Student: The target is an Asp23/Gls24 family envelope stress response protein from Pseudoclavibacter, and the binder is a nanobody.

The target sequence is: MIERERVADAVEAAALGTPGVVELLPIVGIHLGSLHVDVGTSEGAVSVTVRVRVDSSTPQGQIVEGLAARIKAAALAMLPIGTVVRVRVRVHAISGRG

The starting nanobody is: QVQLQESGGGLVQPGGSLRLSCAASGFTSSDDVNYWVRQAPEKGLEWVSTIFVGLPKTYYADSVKGRFTVSRDNAKNTLYLQMNSLKPEDAAQYYCAKVVVTSDGTVTEYRGQGTQVTVSS

Predicted starting complex, target first:
Amino acid sequence: MIERERVADAVEAAALGTPGVVELLPIVGIHLGSLHVDVGTSEGAVSVTVRVRVDSSTPQGQIVEGLAARIKAAALAMLPIGTVVRVRVRVHAISGRG
Amino acid sequence: QVQLQESGGGLVQPGGSLRLSCAASGFTSSDDVNYWVRQAPEKGLEWVSTIFVGLPKTYYADSVKGRFTVSRDNAKNTLYLQMNSLKPEDAAQYYCAKVVVTSDGTVTEYRGQGTQVTVSS
Repeated sequence: MIERERVADAVEAAALGTPGVVELLPIVGIHLGSLHVDVGTSEGAVSVTVRVRVDSSTPQGQIVEGLAARIKAAALAMLPIGTVVRVRVRVHAISGRG
Repeated sequence: QVQLQESGGGLVQPGGSLRLSCAASGFTSSDDVNYWVRQAPEKGLEWVSTIFVGLPKTYYADSVKGRFTVSRDNAKNTLYLQMNSLKPEDAAQYYCAKVVVTSDGTVTEYRGQGTQVTVSS
């Protein structure tokens, strides 16, 4: 049995500690986890989805790649060794012009 | 060359204590996460405890909360698990593990060879 709340908490902490991430936005999902992190399971894999607003001073792709790796690492560390973890990062659409 | 080496296992009576250590060598300094898992003969791998480097966050399985404490000595690059009030159900091979994120975004999971904890009356 996966404890979705502790996975979500660890992912949230890792995301907020990631350079370039300004905030986690609430996520509307069909799985349980937390307000800001959707944690689901499908065919033995654990899926993690976050929605973020990112700092405009660094290329968005660089921030997203770093974030995805960090939240994958956080989720892996909260699960038995060998668990497959899939990560989805949704970036808030508001432009950081100017 | 990357290595994780557990130590500190042994035989203890119920109610006793042990402190496990996990020495890490060969790792590039980076964001990483350290954790303990265990495997009893009649069970699969069970997650036990996690500590994040750089965040004041520790996590415990419900079965060990209040009895186990995870910690890390950053200067020695060593992970610890203090196990108090040990029960027969805690007997297992204990593995330390590390998840490392490199600068190119690669996520790699490492595990040591384990150390045996035996709890018997």

How does it sit on the target?

Tutor: The structures and binding effects are all predictions, so they may be mistaken. Numbering runs sequentially along each chain, with no antibody scheme.

The nanobody covers an alanine-rich helical surface and the loop after it. From CDR1, V33 and Y35 rest on target A77, while D31 forms a salt bridge with target R70. Binder W47 and T50 hydrogen-bond to the backbone of A77 and touch target M78. From CDR2, F52 covers target A10 and A74, and K57 and Y59 make polar contacts with target D9. CDR3 valines lie along the target helix from A69 to A77, and binder Y35, V37, E109 and R111 surround I81 in the target loop.

Student: What does E109Q do in the binder's CDR3?

Tutor: It is predicted to be helpful, and this variant becomes the working design. The glutamate lies against target I81, whereas the glutamine lies against target L76. Both neighbours are hydrophobic, so a neutral side chain of similar size is probably easier to accommodate than a charged one.

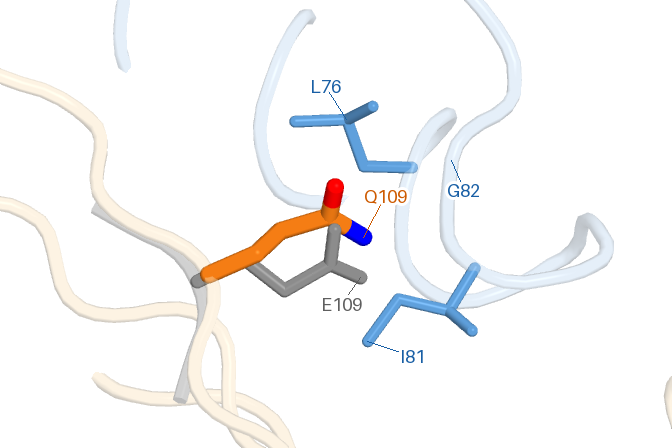
E109Q is shown near target L76, I81 and G82, with the old side chain gray, the new one orange and target residues blue. Here and below, any dashes link polar atoms that lie close in one sampled model; only those that persist from model to model count as bonds in the text.

Student: What about Y35N in CDR1?

Tutor: The variant is far less likely to bind, by the model, so the tyrosine stays. Y35 rests against target A77, but with asparagine the nanobody cannot be placed reliably. A short polar side chain presumably cannot cover the surface that the ring does.

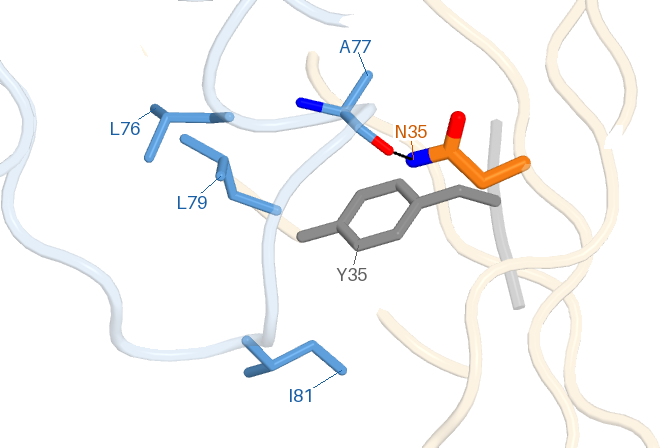
Y35N is shown with target L76, A77, L79 and I81.

Student: How does S30E+V33I+G105N fare?

Tutor: Predicted affinity increases, and all three mutations join E109Q in the working design. Binder I33 keeps the valine's contact with target A77 and also reaches A73. Where G105 only grazes target A69, N105 settles against E65 and A69. Binder F52 also picks up target M78, while position 30 has no lasting contact in either form. Fuller coverage of the helix is a plausible reason, though no single mutation can take the credit.

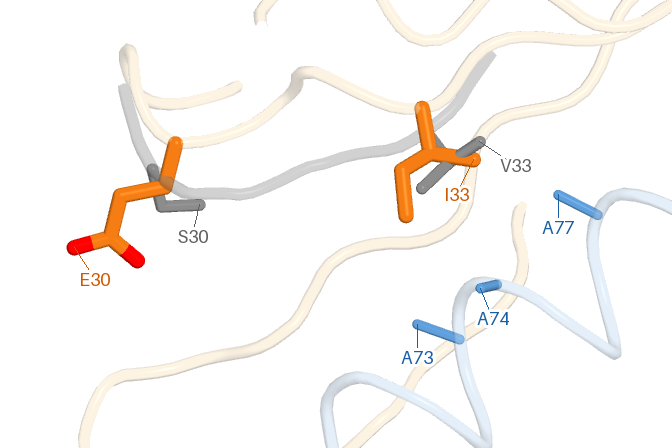
V33I and S30E are shown with target A73, A74 and A77.

Student: And N34D+V101I+S103P?

Tutor: Predicted affinity is about the same, so the working design stands. Binder I101 extends the valine's contact with target A69 to R70 and A73, and positions 34 and 103 stay off the target. Elsewhere, binder L45, F52 and L55 lose target I81, M78 and A13, respectively. The gains and losses may cancel, or may each matter little.

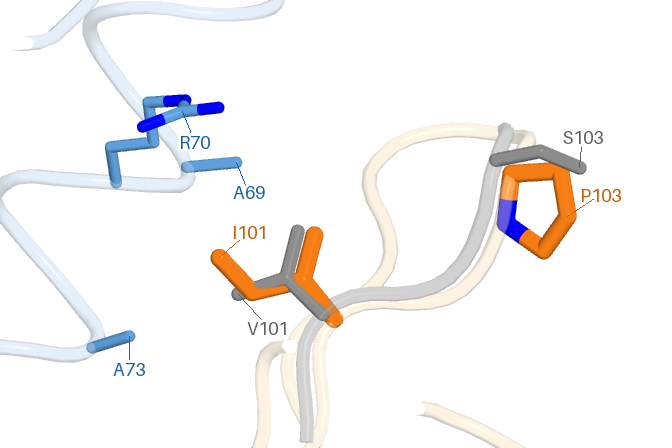
V101I and S103P are shown with target A69, R70 and A73.

Student: What happens with N34D+L55S+T108H?

Tutor: The combination is predicted to be harmless, but brings no gain and is not kept. Serine gives up the leucine's contact with target A13, and binder F52 loses target M78. Positions 34 and 108 have no regular partner before or after. The A13 contact therefore looks dispensable.

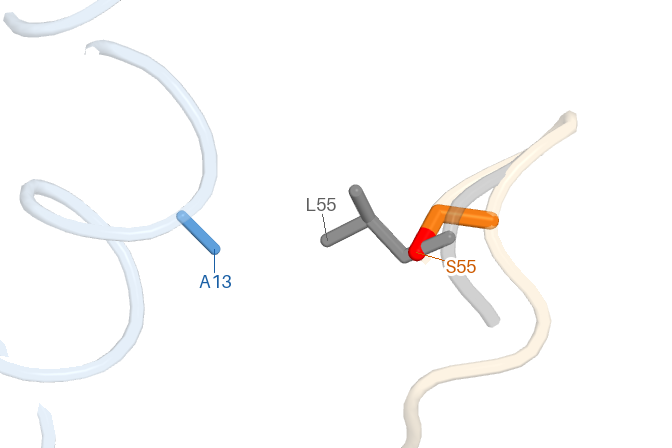
L55S is shown with target A13.

Student: What does T102D do by itself?

Tutor: The modelled interface is essentially unchanged, and T102 stays. Neither threonine nor aspartate holds a contact with the target, which probably explains why the added charge makes no difference.

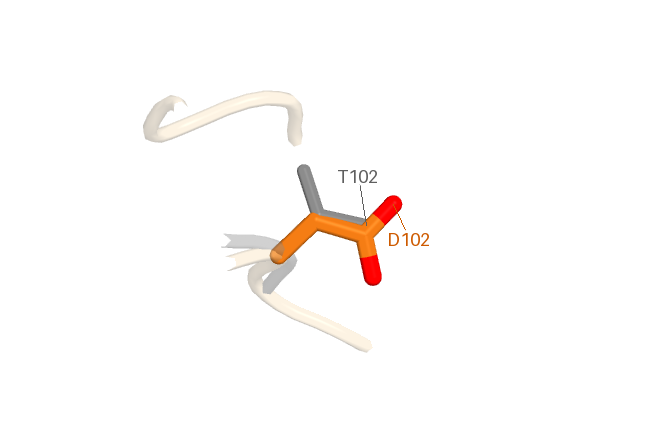
T102D is shown, with no target residue near enough to draw.

Student: How about T50I+F52Y+V101I?

Tutor: This is a much poorer predicted binder, and it is set aside. It has no dependable pose, so only the old contacts offer clues. Binder T50 hydrogen-bonds to the backbone of target A77, and isoleucine has no hydroxyl to offer. Binder F52 lies on target A10, A74 and M78, where tyrosine would bring a polar group to a nonpolar patch. Either could be costly. V101I, beside target A69, is less suspect because an earlier variant tolerates it.

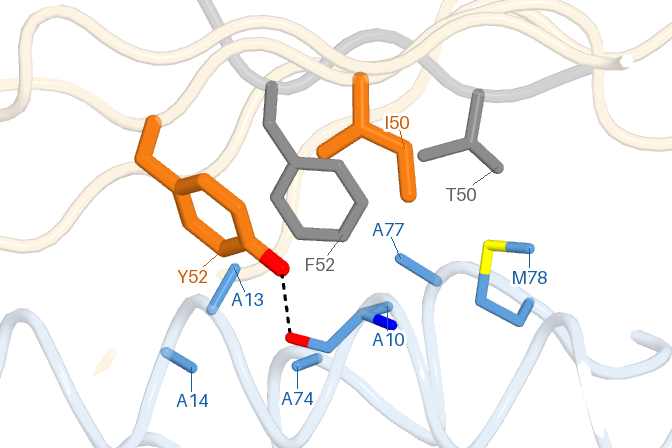
F52Y and T50I are shown with target A10, A74, A77 and M78.

Student: What is the effect of Y59G in CDR2?

Tutor: Predicted affinity decreases sharply, so Y59 is retained. The tyrosine hydrogen-bonds to target D9 and presses against D9, A10 and M78. With glycine, the model finds no convincing way to dock the nanobody. Losing both ring and hydroxyl is the likely cause, although a more flexible backbone could contribute.

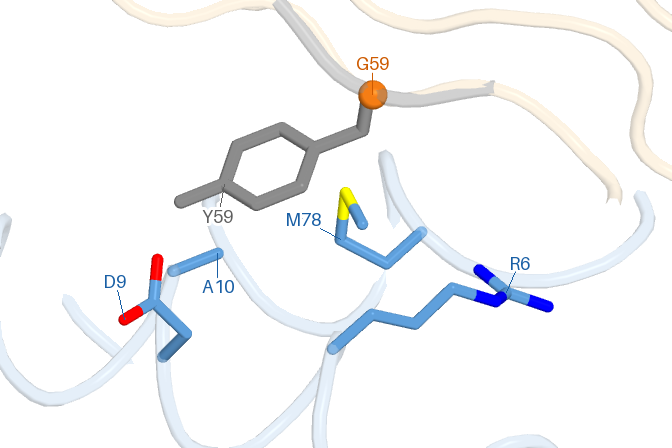
Y59G is overlaid on the earlier design's pose, with target R6, D9, A10 and M78.

Student: And F52R+L55T+N105Y?

Tutor: The modelled interface deteriorates, and the variant is dropped. Arginine loses the phenylalanine's contacts with target A10, A74 and M78 and merely brushes A14. Binder T55 leaves target A13, and binder L45 leaves target I81. Y105 keeps target E65 but exchanges A69 for G66. A charged chain seems ill suited to the nonpolar patch under position 52, but its effect is not isolated here.

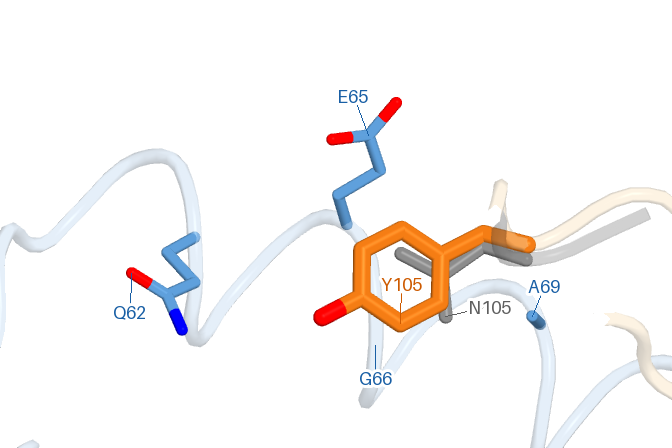
N105Y is shown with target Q62, E65, G66 and A69.

Student: What comes of Y35F+F52L+N105G?

Tutor: Together they are predicted to be very harmful, and none is kept. Binder F35 still touches target A77 and I81, but L52 holds only target A10, losing A74 and M78. G105 loses target E65 and hardly reaches A69. New contacts do not compensate: binder I33 meets target A74, and binder Q109 touches target I81 and hydrogen-bonds to the backbone of G82. Thinner packing or the missing hydroxyl at 35 may matter, though the contacts do not fully explain so large a drop.

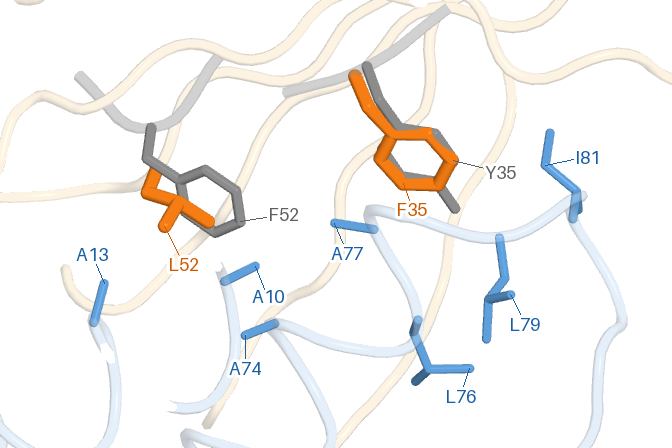
Y35F and F52L are shown with target A10, A74, A77 and I81.

Student: How does K57Q+V99I+V101F compare?

Tutor: By the model, it is much less likely to bind, so the working design is unchanged. No reliable arrangement emerges. Glutamine cannot make the salt bridge from binder K57 to target D9. Binder V99 sits on target A73, L76 and A77, and V101 on target A69, so larger side chains might crowd the helix. These possibilities cannot be separated.

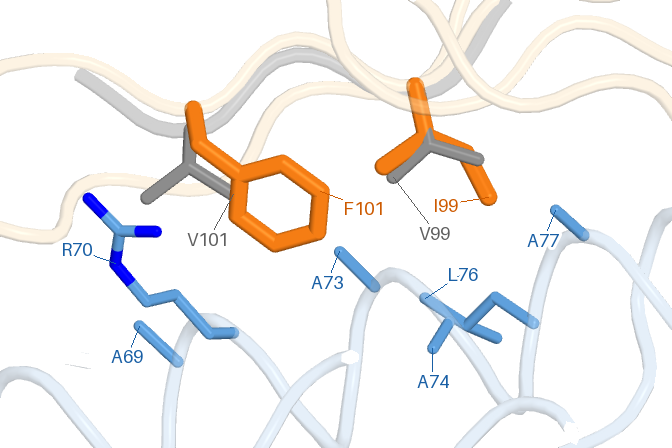
V99I and V101F are overlaid on the earlier design's pose, with target A69, A73, L76 and A77.

Student: What about F52Y+V99E+V107E?

Tutor: Predicted affinity decreases steeply, and the variant is discarded with its pose unresolved. Binder V99 covers target A73, L76 and A77, and binder V107 covers target A69, K72 and A73. Glutamates would put charge against this mostly nonpolar stretch, probably at a cost that K72 cannot repay. F52Y, over target A10, A74 and M78, may add to the damage.

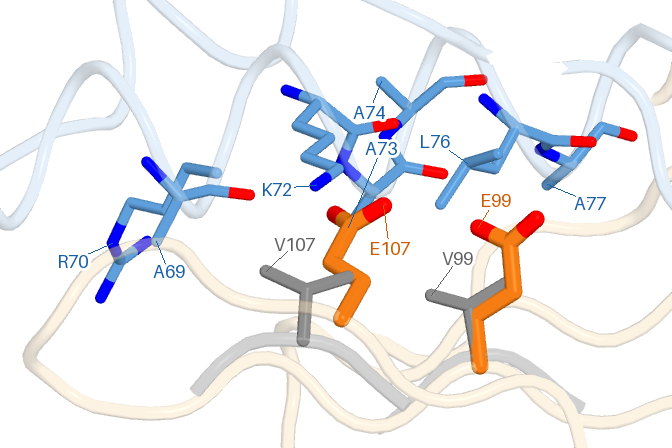
V107E and V99E are overlaid on the earlier design's pose, with target A69, K72, A73, L76 and A77.

Student: What does S103P do alone?

Tutor: It is predicted to be harmless, with no advantage, so serine stays. Neither residue engages the target consistently, and CDR3 apparently tolerates proline's restricted backbone here.

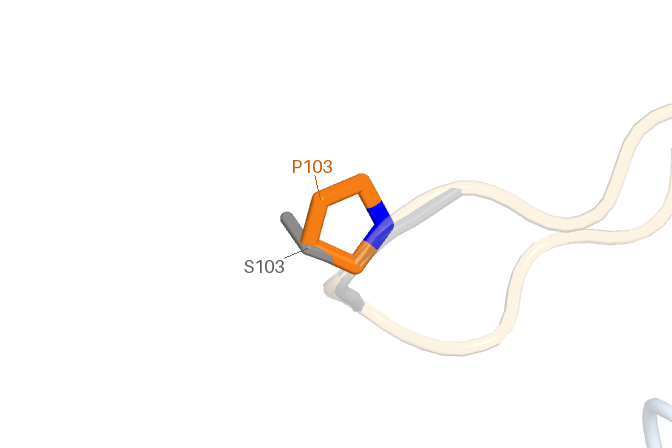
S103P is shown, with no target residue near enough to draw.

Student: And V100T+V101I+T102D?

Tutor: This variant is an equally good predicted binder, or nearly so, and is not adopted. Binder I101 again adds target R70 and A73 to its contact with A69. Positions 100 and 102 have no stable contact before or after, which may be why they accept more polar residues.

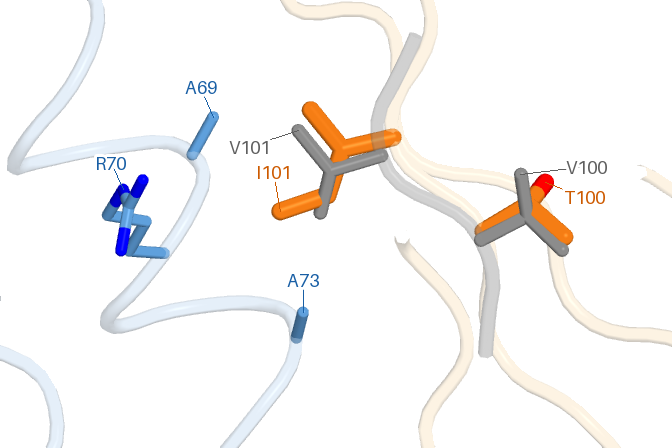
V101I and V100T are shown with target A69, R70 and A73.

Student: How does T50V+A97V+V107Y turn out?

Tutor: The modelled interface deteriorates badly, and the mutations are left behind. There is no trustworthy pose to inspect. Valine resembles binder T50 in shape but has no hydroxyl for the backbone of target A77. Binder A97 already touches target I81, and binder V107 meets target A69, K72 and A73, so enlarging either could cause crowding. Any of the three could be responsible.

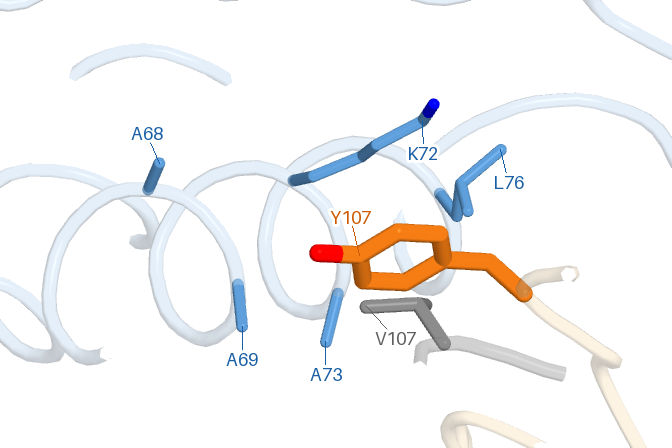
V107Y is shown with target A68, A69, K72, A73 and L76.

Student: What happens with K57V+V107W+Q109M?

Tutor: It is a far poorer predicted binder and is not carried forward. The model cannot settle on a placement. K57V removes the charge that pairs with target D9, tryptophan may be too bulky for the valine's spot against target A69, K72 and A73, and methionine replaces the glutamine on target L76. The blame cannot be assigned to one mutation.

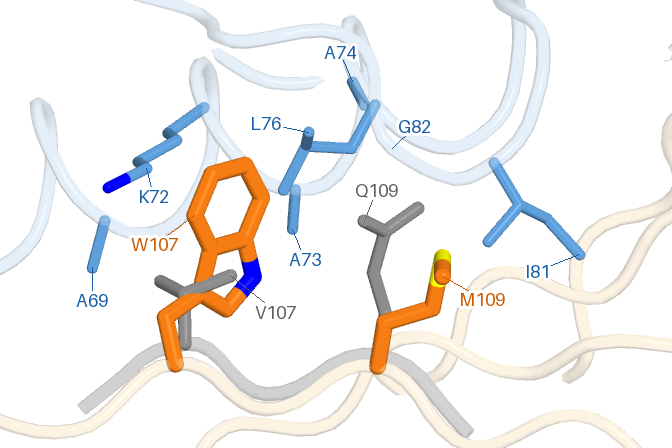
V107W and Q109M are overlaid on the earlier design's pose, with target A69, K72, A73, L76 and I81.

Student: What about I33P+Y35I+N105L?

Tutor: The set is predicted to be harmful, so the working design holds. Binder P33 and I35 both keep target A77, but lose A73 and I81, respectively. Binder L45 also loses target I81, and W47 loses target L79. In return, L105 adds target G66 to E65 and A69, and binder F52 gains target A77. A looser hold on the target loop may outweigh those gains.

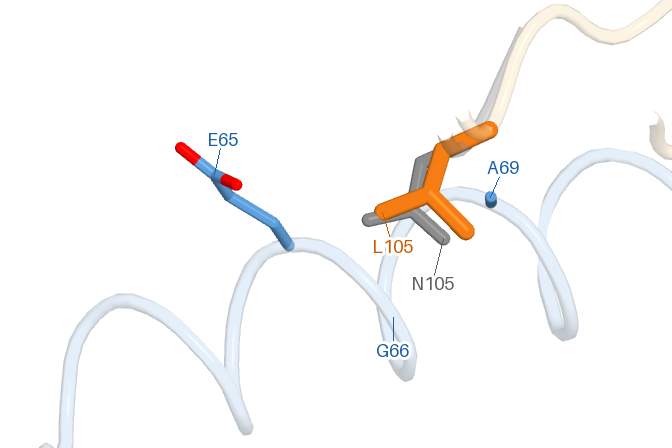
N105L is shown with target E65, G66 and A69.

Student: What does V101I do on its own?

Tutor: Predicted affinity stays about level, and valine remains. Isoleucine touches target R70 and A73 as well as the valine's partner, A69. There seems to be room for the extra carbon, but more contact does not automatically make a better predicted binder.

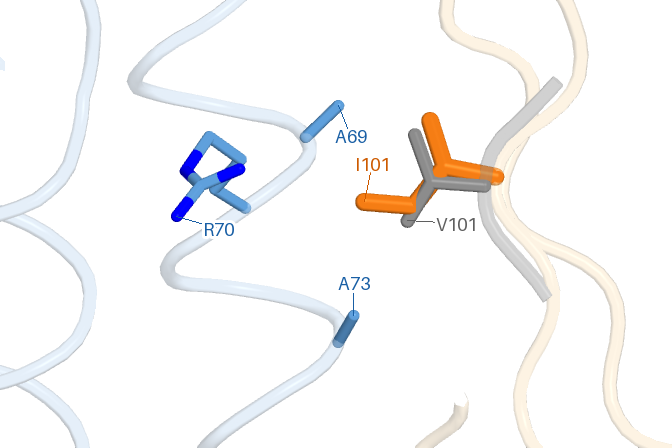
V101I is shown with target A69, R70 and A73.

Student: Which design is best overall?

Tutor: The one carrying S30E+V33I+G105N+E109Q. It is a far better predicted binder than the start, and its interface is modelled with confidence.

Its sequence is: QVQLQESGGGLVQPGGSLRLSCAASGFTSEDDINYWVRQAPEKGLEWVSTIFVGLPKTYYADSVKGRFTVSRDNAKNTLYLQMNSLKPEDAAQYYCAKVVVTSDNTVTQYRGQGTQVTVSS

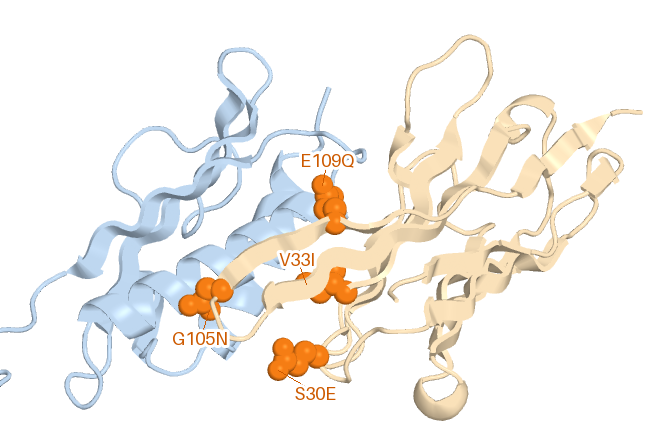
The whole final complex is shown with the target pale blue, the binder pale orange and side chains that differ from the start as orange spheres.

Student: So what does this target want from a binder?

Tutor: The predictions favor close nonpolar packing on its alanine-rich helices, secured by a few polar contacts. The clearest evidence comes from single mutations in the binder: Y35 is preferred to asparagine by target A77 and I81, Y59 to glycine by target D9 and M78, and neutral Q109 to glutamate by target L76.

Combined mutations suggest, less firmly, keeping binder T50 for its hydrogen bond to target A77, F52 for the nonpolar patch, and K57 opposite target D9. They also favor I33 and N105 along the helix, and compact nonpolar residues at binder positions 97, 99 and 107. Framework W47 and the other framework residues around target I81 complete the modelled interface, though they are untested.

The predictions argue against stripping away the aromatic rings, and probably against charge at binder 52, 99 or 107 and large rings at 101 or 107. The changes tried at binder 34, 55, 100, 102, 103 and 108, like V101I, are tolerated but bring no predicted gain.